# Mutating a nanobody against a DUF1318 protein

The target is a DUF1318 domain-containing protein from Gammaproteobacteria, and the sequence shown may be just one domain of it. The binding site spans helical stretches and a short connecting loop, mixing hydrophobic, acidic and basic side chains. All structures and binding effects described here are computed, not measured.

Target sequence: MKKFLVSTFIALLTLSSVTISTASHAQQMTLQQAMDQLQQAKANGWVGEQPNGYLGVVEQTATAQQIAERINEARRQEYTRIAEENDIAVADVELLAGKRAIERSASGHFIKVDGQWRKKP

Starting nanobody: QVQLVESGGGLVQAGGSLRLSCAASGSTLSNYLLGWYRQAPGKQREVVATSVSTDSKSYADSVKGRFTISRDNDKNTVDLQMNNLKPEDTADYYCRALRLEGGNIFKSYWGQGTQVTVSS

Co-folded model of the target and the binder:
Amino acid sequence: MKKFLVSTFIALLTLSSVTISTASHAQQMTLQQAMDQLQQAKANGWVGEQPNGYLGVVEQTATAQQIAERINEARRQEYTRIAEENDIAVADVELLAGKRAIERSASGHFIKVDGQWRKKP
Amino acid sequence: QVQLVESGGGLVQAGGSLRLSCAASGSTLSNYLLGWYRQAPGKQREVVATSVSTDSKSYADSVKGRFTISRDNDKNTVDLQMNNLKPEDTADYYCRALRLEGGNIFKSYWGQGTQVTVSS
């Protein structure tokens, strides 16, 4: 069994320098809460996968933004770890992961194609 | 299993050009991140160029504007066009293919290498 797959949900600890710009938050969603809601958020069309490897907000609500933000923070840390372990650029990991996330998206979920949101066929 | 075989290395004078080619067998390359790496004597292996797709390419600063990576999914190859070669480009050049497996586990393959020598 692969130890990294089970225990790596803590990937966001390196983001402490970004907090200066967040003074207007109403309430913080935890990573676990975002992960629990992700499939429903995709099914409702609130968020979608992008070629850059990160969720984008399709419907501009506070909930959709918080889900995308928390998941993307975790993804960024994971992509950095993968890049370091495999001697590749983080940007390459991001693009490879984005391509795969779009390929794995369920029919009817939003994906970003040529800069525009479309439902996957 | 993917096997990668490089070709096109050799001796060339500074200012010259070479085209390296990497042929894959055992699987198609379309779902792989492809790269060229190099290792000069006594130095660590370094990335030269990578391609996630025909439109997504990245280059080391030392080769930008001189080297071009290209992939041909029909021929199952990835090439490195090297122009305006310098003695500092002398190295063993390696082809690499990478793929995500099971979430965050990569499957990575390396070629045997091809030697490039640039004389002044």
């Amino acid at each position: 069994m692969k130890k990294f797959l089970v225990s790596t949900f803590i990937a966001l600890l390196t983001l402490s320098s970004v907090t200066i710009s967040t003074a207007s938050h109403a309430q913080q969603m935890t990573l676990q809460q975002a992960m629990d809601q992700l499939q429903q958020a995709k099914a409702n069309g609130w968020v979608g996968e992008q070629p850059n490897g990160y969720l984008g907000v399709v419907e501009q609500t506070a909930t959709a933004q918080q889900i995308a933000e928390r998941i993307n923070e975790a993804r960024r840390q994971e992509y950095t770890r993968i890049a370091e372990e495999n001697d590749i650029a983080v940007a390459d990991v991001e693009l490879l992961a984005g391509k795969r996330a779009i390929e794995r998206s369920a029919s009817g979920h939003f994906i970003k194609v040529d800069g525009q949101w479309r439902k996957k066929p | 299993q993917v096997q990668l075989v490089e070709s096109g290395g050799g001796l060339v004078q500074a200012g010259g050009s070479l085209r390296l080619s990497c042929a894959a067998s055992g699987s198609t390359l379309s779902n792989y991140l492809l790269g060229w790496y190099r290792q000069a004597p006594g130095k660590q292996r370094e990335v030269v160029a990578t391609s996630v797709s025909t439109d997504s390419k990245s280059y080391a600063d030392s080769v930008k504007g001189r080297f071009t990576i290209s992939r041909d999914n029909d021929k199952n190859t990835v090439d490195l066009q090297m122009n305006n070669l310098k003695p500092e480009d002398t190295a063993d050049y390696y082809c690499r293919a990478l793929r995500l497996e099971g979430g965050n586990i990569f499957k990575s393959y390396w070629g045997q290498g091809t030697q490039v020598t640039v004389s002044s």

Numbering runs sequentially along each chain and follows no antibody scheme. Every mutation is in the binder, and each round is built on and compared with the best design so far.

## Round 1

In the binder's CDR1, N31 grazes target L96, K99 and E103, while Y32 has no steady partner. In CDR3, G102 also lacks one, and N104 hydrogen-bonds to target E78. What do N31T, Y32S, G102P and N104F do together?

Result: They are predicted to be strongly beneficial, and all four are carried forward. The binder shifts, setting T31 against target R100, P102 against R104 and F104 against R75 and Y79, with S32 just brushing L96. Added nonpolar contact plausibly helps, though no single mutation can take the credit.

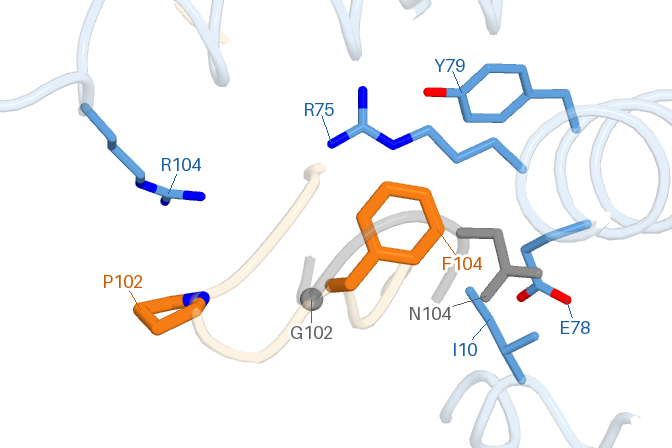
N104F and G102P near target R75, E78, Y79 and R104, with the old binder overlaid on the new pose, old side chains gray, new ones orange and target residues blue. Throughout, dashed lines are the polar contacts of just the one model drawn; some don't hold up in repeat predictions, and the text doesn't count them.

## Round 2

Binder T31 rests on target R100, L33 on I88 and D92, and F104 on R75 and Y79, while R96 hydrogen-bonds to N86. How do T31Y, L33I, R96E and F104L fare?

Result: The set is predicted to be deleterious and is dropped. In a shifted pose, binder Y31 and I33 reach more of the target, but E96 only skims N86 and L104 misses Y79. These losses may outweigh the gains.

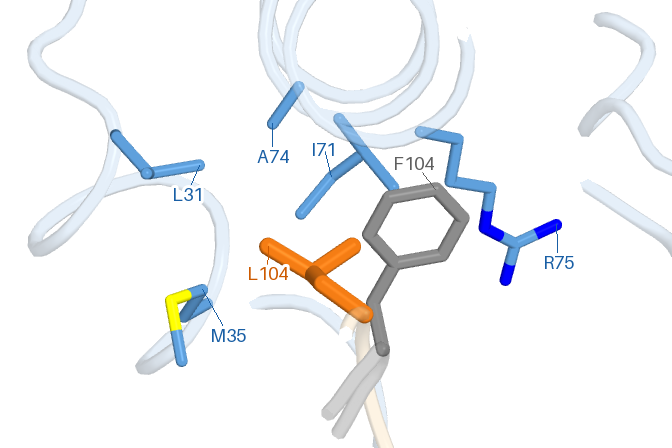
F104L near target A74 and R75, with the old binder overlaid on the new pose.

## Round 3

Binder I105, in CDR3, makes no lasting contact with the target. What is the effect of I105T?

Result: The mutation is predicted to be strongly deleterious and is discarded. The variant cannot be placed reliably on the target. The contacts offer no explanation, although an indirect effect on the loop is possible.

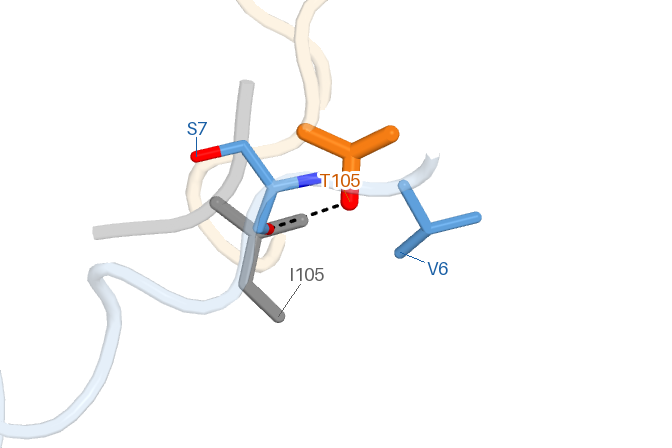
I105T, shown with target V6 and S7.

## Round 4

Binder T31 touches target R100. In CDR3, L98 lies against target I82 and L96, L100 meets A97 and R100, and S108 hydrogen-bonds to N86. What follows from T31G, L98I, L100V and S108P?

Result: A deleterious effect is predicted, so none is kept. The binder moves, G31 loses target R100, I98 trades its hydrophobic partners for N86, V100 exchanges A97 for L96, and P108 hardly reaches N86. Poorer coverage of the hydrophobic surface may be responsible.

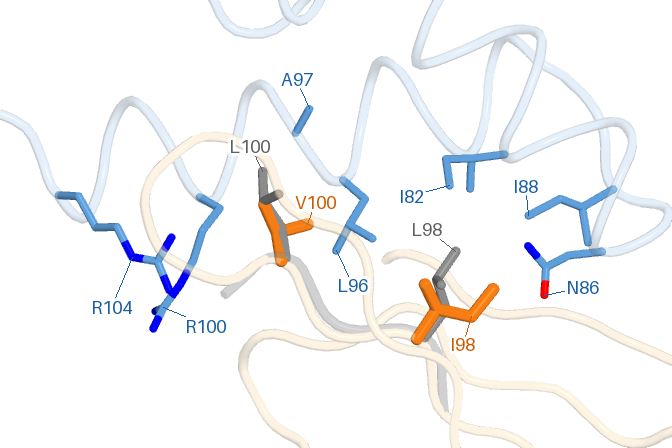
L100V and L98I among target I82, N86, L96, A97 and R100.

## Round 5

Binder R99 sits near the like-charged target R100, E101 grazes R104, I105 has no steady partner, and S108 hydrogen-bonds to N86. What happens with R99E, E101L, I105T and S108G?

Result: The combination is predicted to be neutral and is not adopted. The backbone of binder L101 bonds to target R104, while the other three positions hold no steady contact. I105T is tolerated in this company, so its effect seems to depend on context.

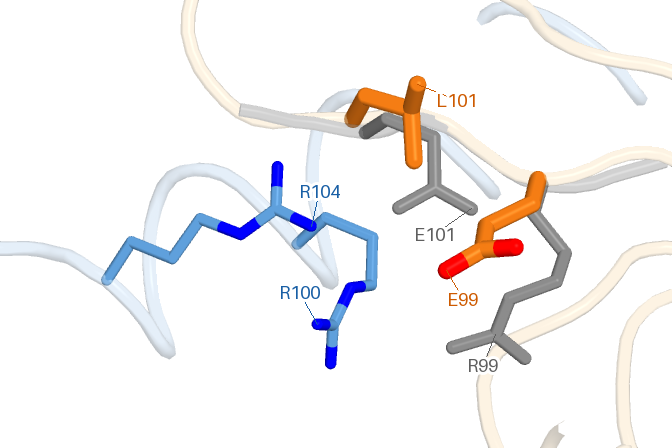
E101L and R99E beside target R100 and R104.

## Round 6

The ring of binder F106, in CDR3, nestles among target E78, Y79, I82, V93 and L96. How does F106Y change things?

Result: This substitution is predicted to be strongly deleterious and is rejected. No dependable pose emerges. Tyrosine adds a hydroxyl to the tip of the ring, and such an enclosed spot may have no room for it.

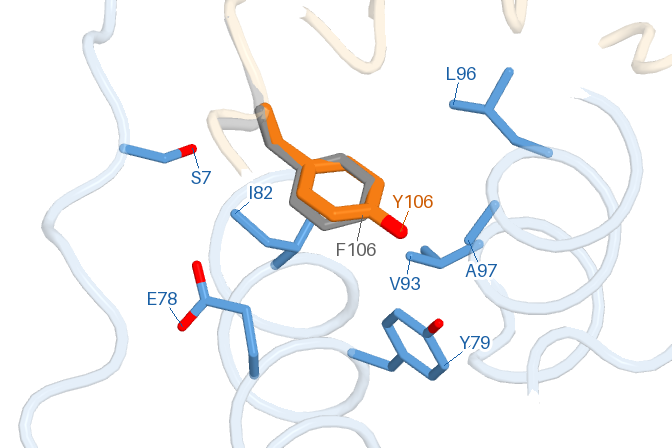
F106Y overlaid on the earlier pose, amid target E78, Y79, I82, V93 and L96.

## Round 7

Binder L33, in CDR1, leans on target I88 and D92. What does L33F do?

Result: Phenylalanine is predicted to be strongly deleterious, and leucine stays. The modelled complex has no trustworthy arrangement. The broad, rigid ring may fit poorly where a smaller aliphatic chain sits well.

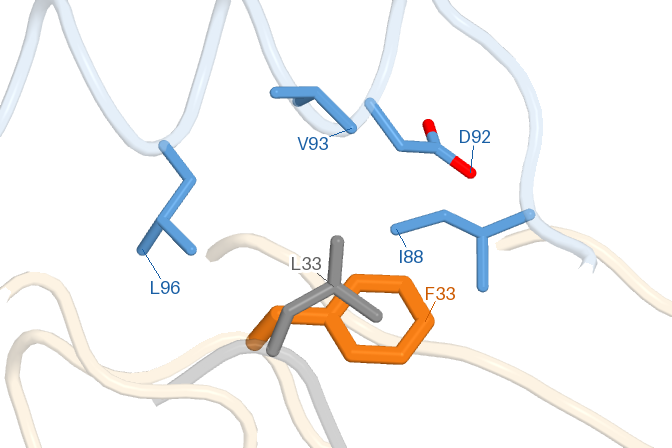
L33F next to target I88, D92, V93 and L96.

## Round 8

Binder S108, toward the end of CDR3, hydrogen-bonds to target N86. What is the effect of S108G alone?

Result: It is predicted to be beneficial and joins the best design so far. Glycine holds no steady contact, and binder L98 leaves target I82. However, binder L33 gains target L96, V52 gains L95, and T50 bonds to D92. Removing the side chain may let the binder settle better elsewhere.

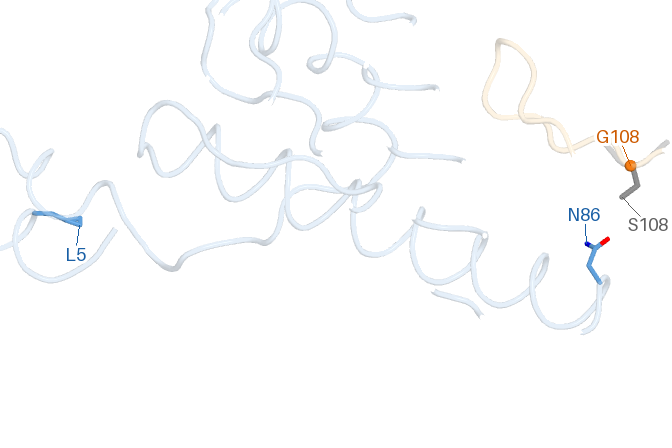
S108G, shown with target L5 and N86.

## Round 9

At the CDR3 tip, binder E101 brushes target R104 and P102 rests against it. How do E101W and P102N fare?

Result: The prediction is strongly deleterious, and both are dropped. The variant finds no convincing pose. Losing proline's rigidity or adding tryptophan's bulk could each disturb the turn.

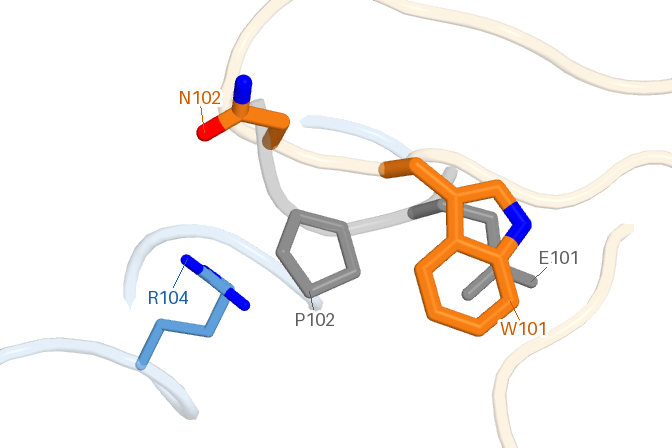
P102N and E101W by target R104.

## Round 10

Binder L100 contacts target A97 and R100, and its backbone hydrogen-bonds to R104. What does L100E bring?

Result: Glutamate is predicted to be deleterious and is not kept. It forms salt bridges with target R100 and R104 and touches L96, but loses A97 and the backbone bond. The charge pairs probably fail to repay those losses and the cost of stripping water from a carboxylate.

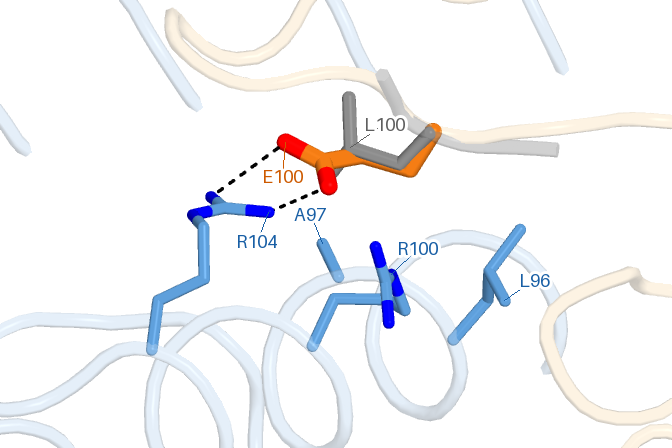
L100E among target L96, A97, R100 and R104.

## Round 11

Binder L100 again lies against target A97 and R100, with E101 at the edge of R104. What do L100K and E101W do?

Result: Together they are predicted to be strongly deleterious, so the design is unchanged. K100 keeps leucine's contacts but puts a positive charge near target R104, which W101 only skims. Binder V47 also loses target D87, and F104 loses Y79. Repulsion is a plausible cause, though tryptophan may share the blame.

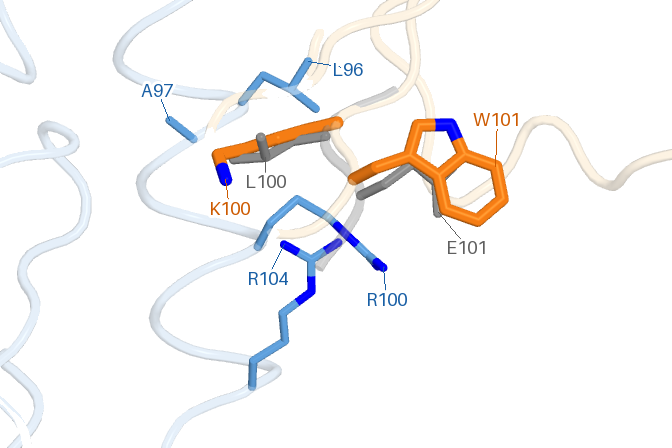
L100K and E101W near target L96, A97, R100 and R104.

## Round 12

Binder T31 touches target R100, S32 grazes L96, L100 meets A97, R100 and R104, and F104 covers R75, E78 and Y79. What comes of T31N, S32Y, L100I and F104N?

Result: This group is predicted to be strongly deleterious and is set aside. The pose changes, binder N31 and Y32 have no steady partners, I100 lacks the backbone bond to target R104, and N104 leaves the ring's former patch. Since three of these mutations restore starting residues, the outcome suggests that their round 1 replacements matter collectively.

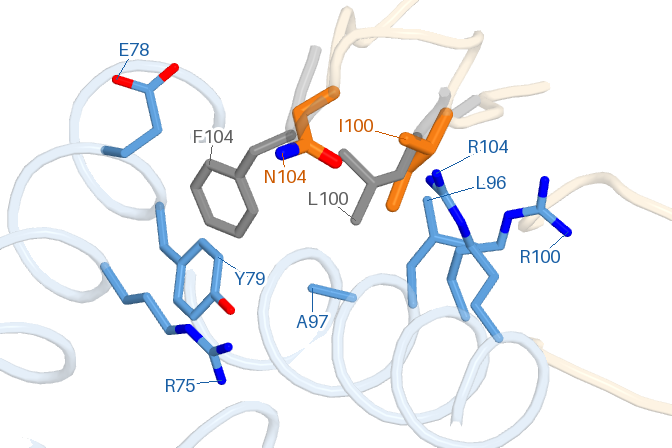
L100I and F104N with target R75, E78, Y79, L96, A97, R100 and R104.

## Round 13

Binder T31 rests on target R100, and F104 on R75, E78 and Y79. How do T31S and F104H compare?

Result: The pair is predicted to be deleterious and goes no further. Serine only brushes target L96, R100 and E103, and histidine does the same at E78 and Y79. Both are smaller and more polar than their predecessors, which likely loosens the fit.

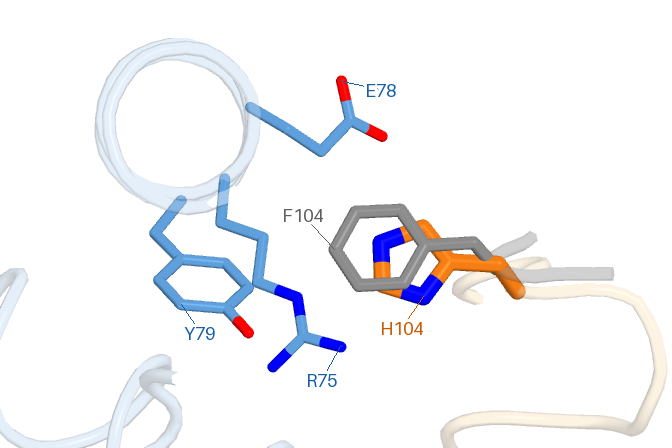
F104H facing target R75, E78 and Y79.

## Round 14

Binder T31 contacts target R100. What happens when T31V swaps its hydroxyl for a methyl group?

Result: Valine is predicted to be deleterious, so threonine remains. V31 touches target K99 as well as R100, while binder L33 loses target L96. A polar group may suit this charged neighborhood better, but the contacts do not settle the matter.

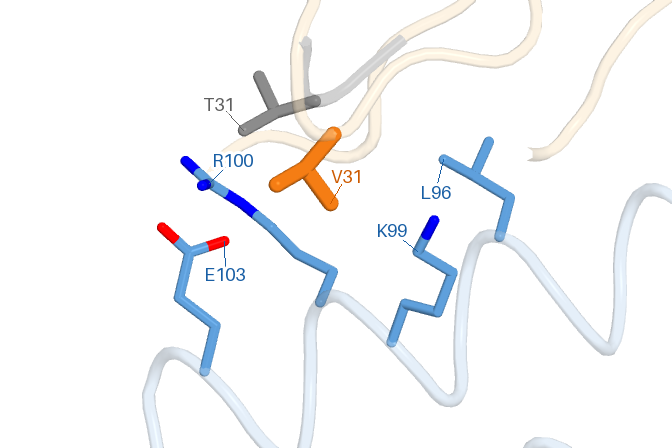
T31V near target L96, K99, R100 and E103.

## Round 15

In CDR2, binder T50 hydrogen-bonds to target D92, while in CDR3, F106 sits among Y79, I82, V93 and L96. What do T50V and F106Q do?

Result: The two are predicted to be beneficial and are carried forward. V50 lies against target D92, which now bonds to binder S58. Q106 retains target I82 and hydrogen-bonds to E85 and N86. Binder V52 gains target L96, and L100 gains I82 while losing R100. New polar bonds and redistributed packing may compensate for the ring, though neither mutation is tested alone.

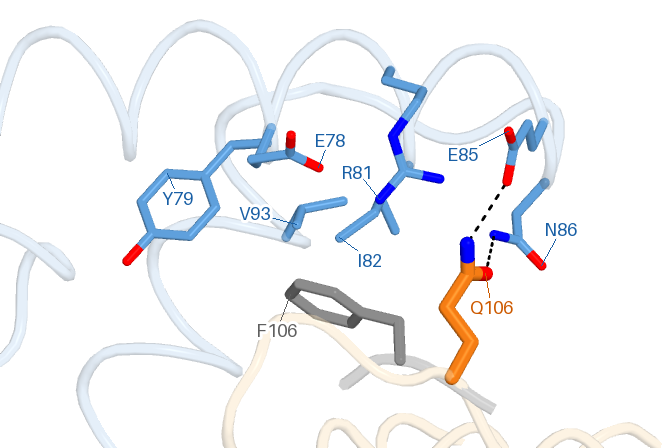
F106Q with target Y79, I82, E85, N86 and V93.

## Round 16

Binder T31 still sits against target R100. What is the effect of T31R?

Result: The predicted effect is neutral, and threonine is retained. Binder R31 keeps the contact but brings like charges together, while binder R99 is no longer close to target R100. One repulsion may simply replace another.

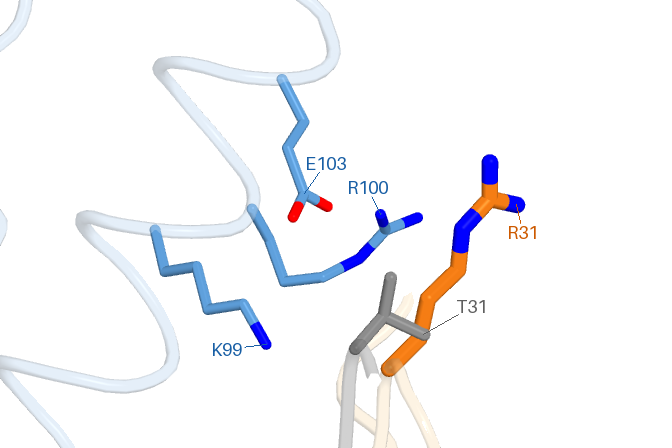
T31R beside target K99, R100 and E103.

## Round 17

The backbone of binder S30 bonds to target K99, S58 bonds to D92, L98 touches N86, and Q106 bonds to E85 and N86. How do S30L, S58Y, L98Y and Q106E fare?

Result: They are predicted to be strongly deleterious and are discarded. In a shifted pose, binder Y58 bonds to target D92 and Y98 to E85 and N86. But binder L30 loses target K99, T31 loses R100, and E106 keeps only I82. The tyrosines may displace the binder, and glutamate is probably a poor neighbor for target E85.

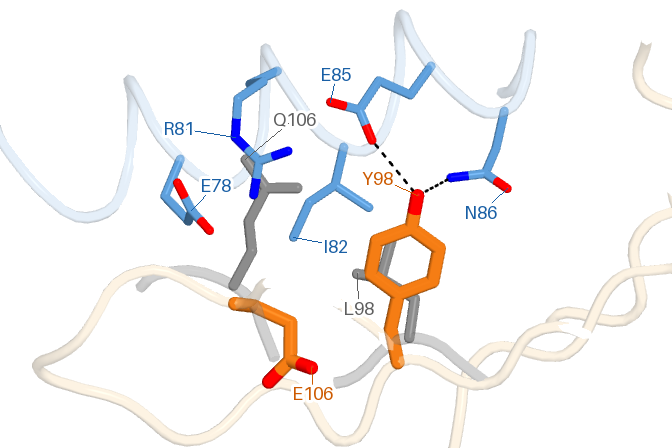
Q106E and L98Y near target I82, E85 and N86, with the old binder overlaid on the new pose.

## The resulting design

The best design overall comes from round 15 and carries N31T, Y32S, T50V, G102P, N104F, F106Q and S108G. It is predicted to bind far better than the starting nanobody, with a confidently modelled interface.

Final nanobody: QVQLVESGGGLVQAGGSLRLSCAASGSTLSTSLLGWYRQAPGKQREVVAVSVSTDSKSYADSVKGRFTISRDNDKNTVDLQMNNLKPEDTADYYCRALRLEPGFIQKGYWGQGTQVTVSS

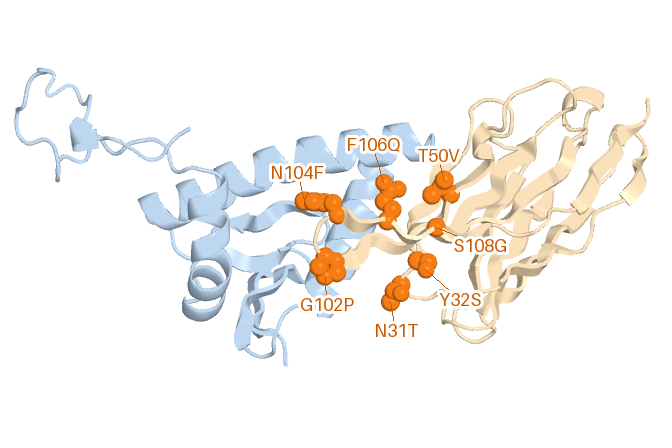
The whole final complex, with the target pale blue, the binder pale orange and side chains that differ from the start as orange spheres.

## What this target wants from a binder

The predictions favor moderately sized aliphatic side chains over target I82, I88, L95, L96 and A97, supplied by binder L33, V52 and L100. They also favor binder F104 across target R75, E78 and Y79, P102 against R104, and T31 against R100, although F104 and P102 are only ever changed alongside other residues.

Polar partners complete the modelled interface. Binder Q106 bonds to target E85 and N86, Y37 and R96 also engage N86, and S58 bonds to D92 beside V50. Glycine is preferred to serine at binder position 108, despite giving up a hydrogen bond.

The predictions argue against phenylalanine at binder position 33, tyrosine at 106, valine at 31 and glutamate at 100. With less certainty, they disfavor lysine at 100, tryptophan at 101 and smaller residues at 104, and they call for caution at 105. Extra salt bridges or hydrogen bonds do not appear to pay when they disturb the surrounding fit.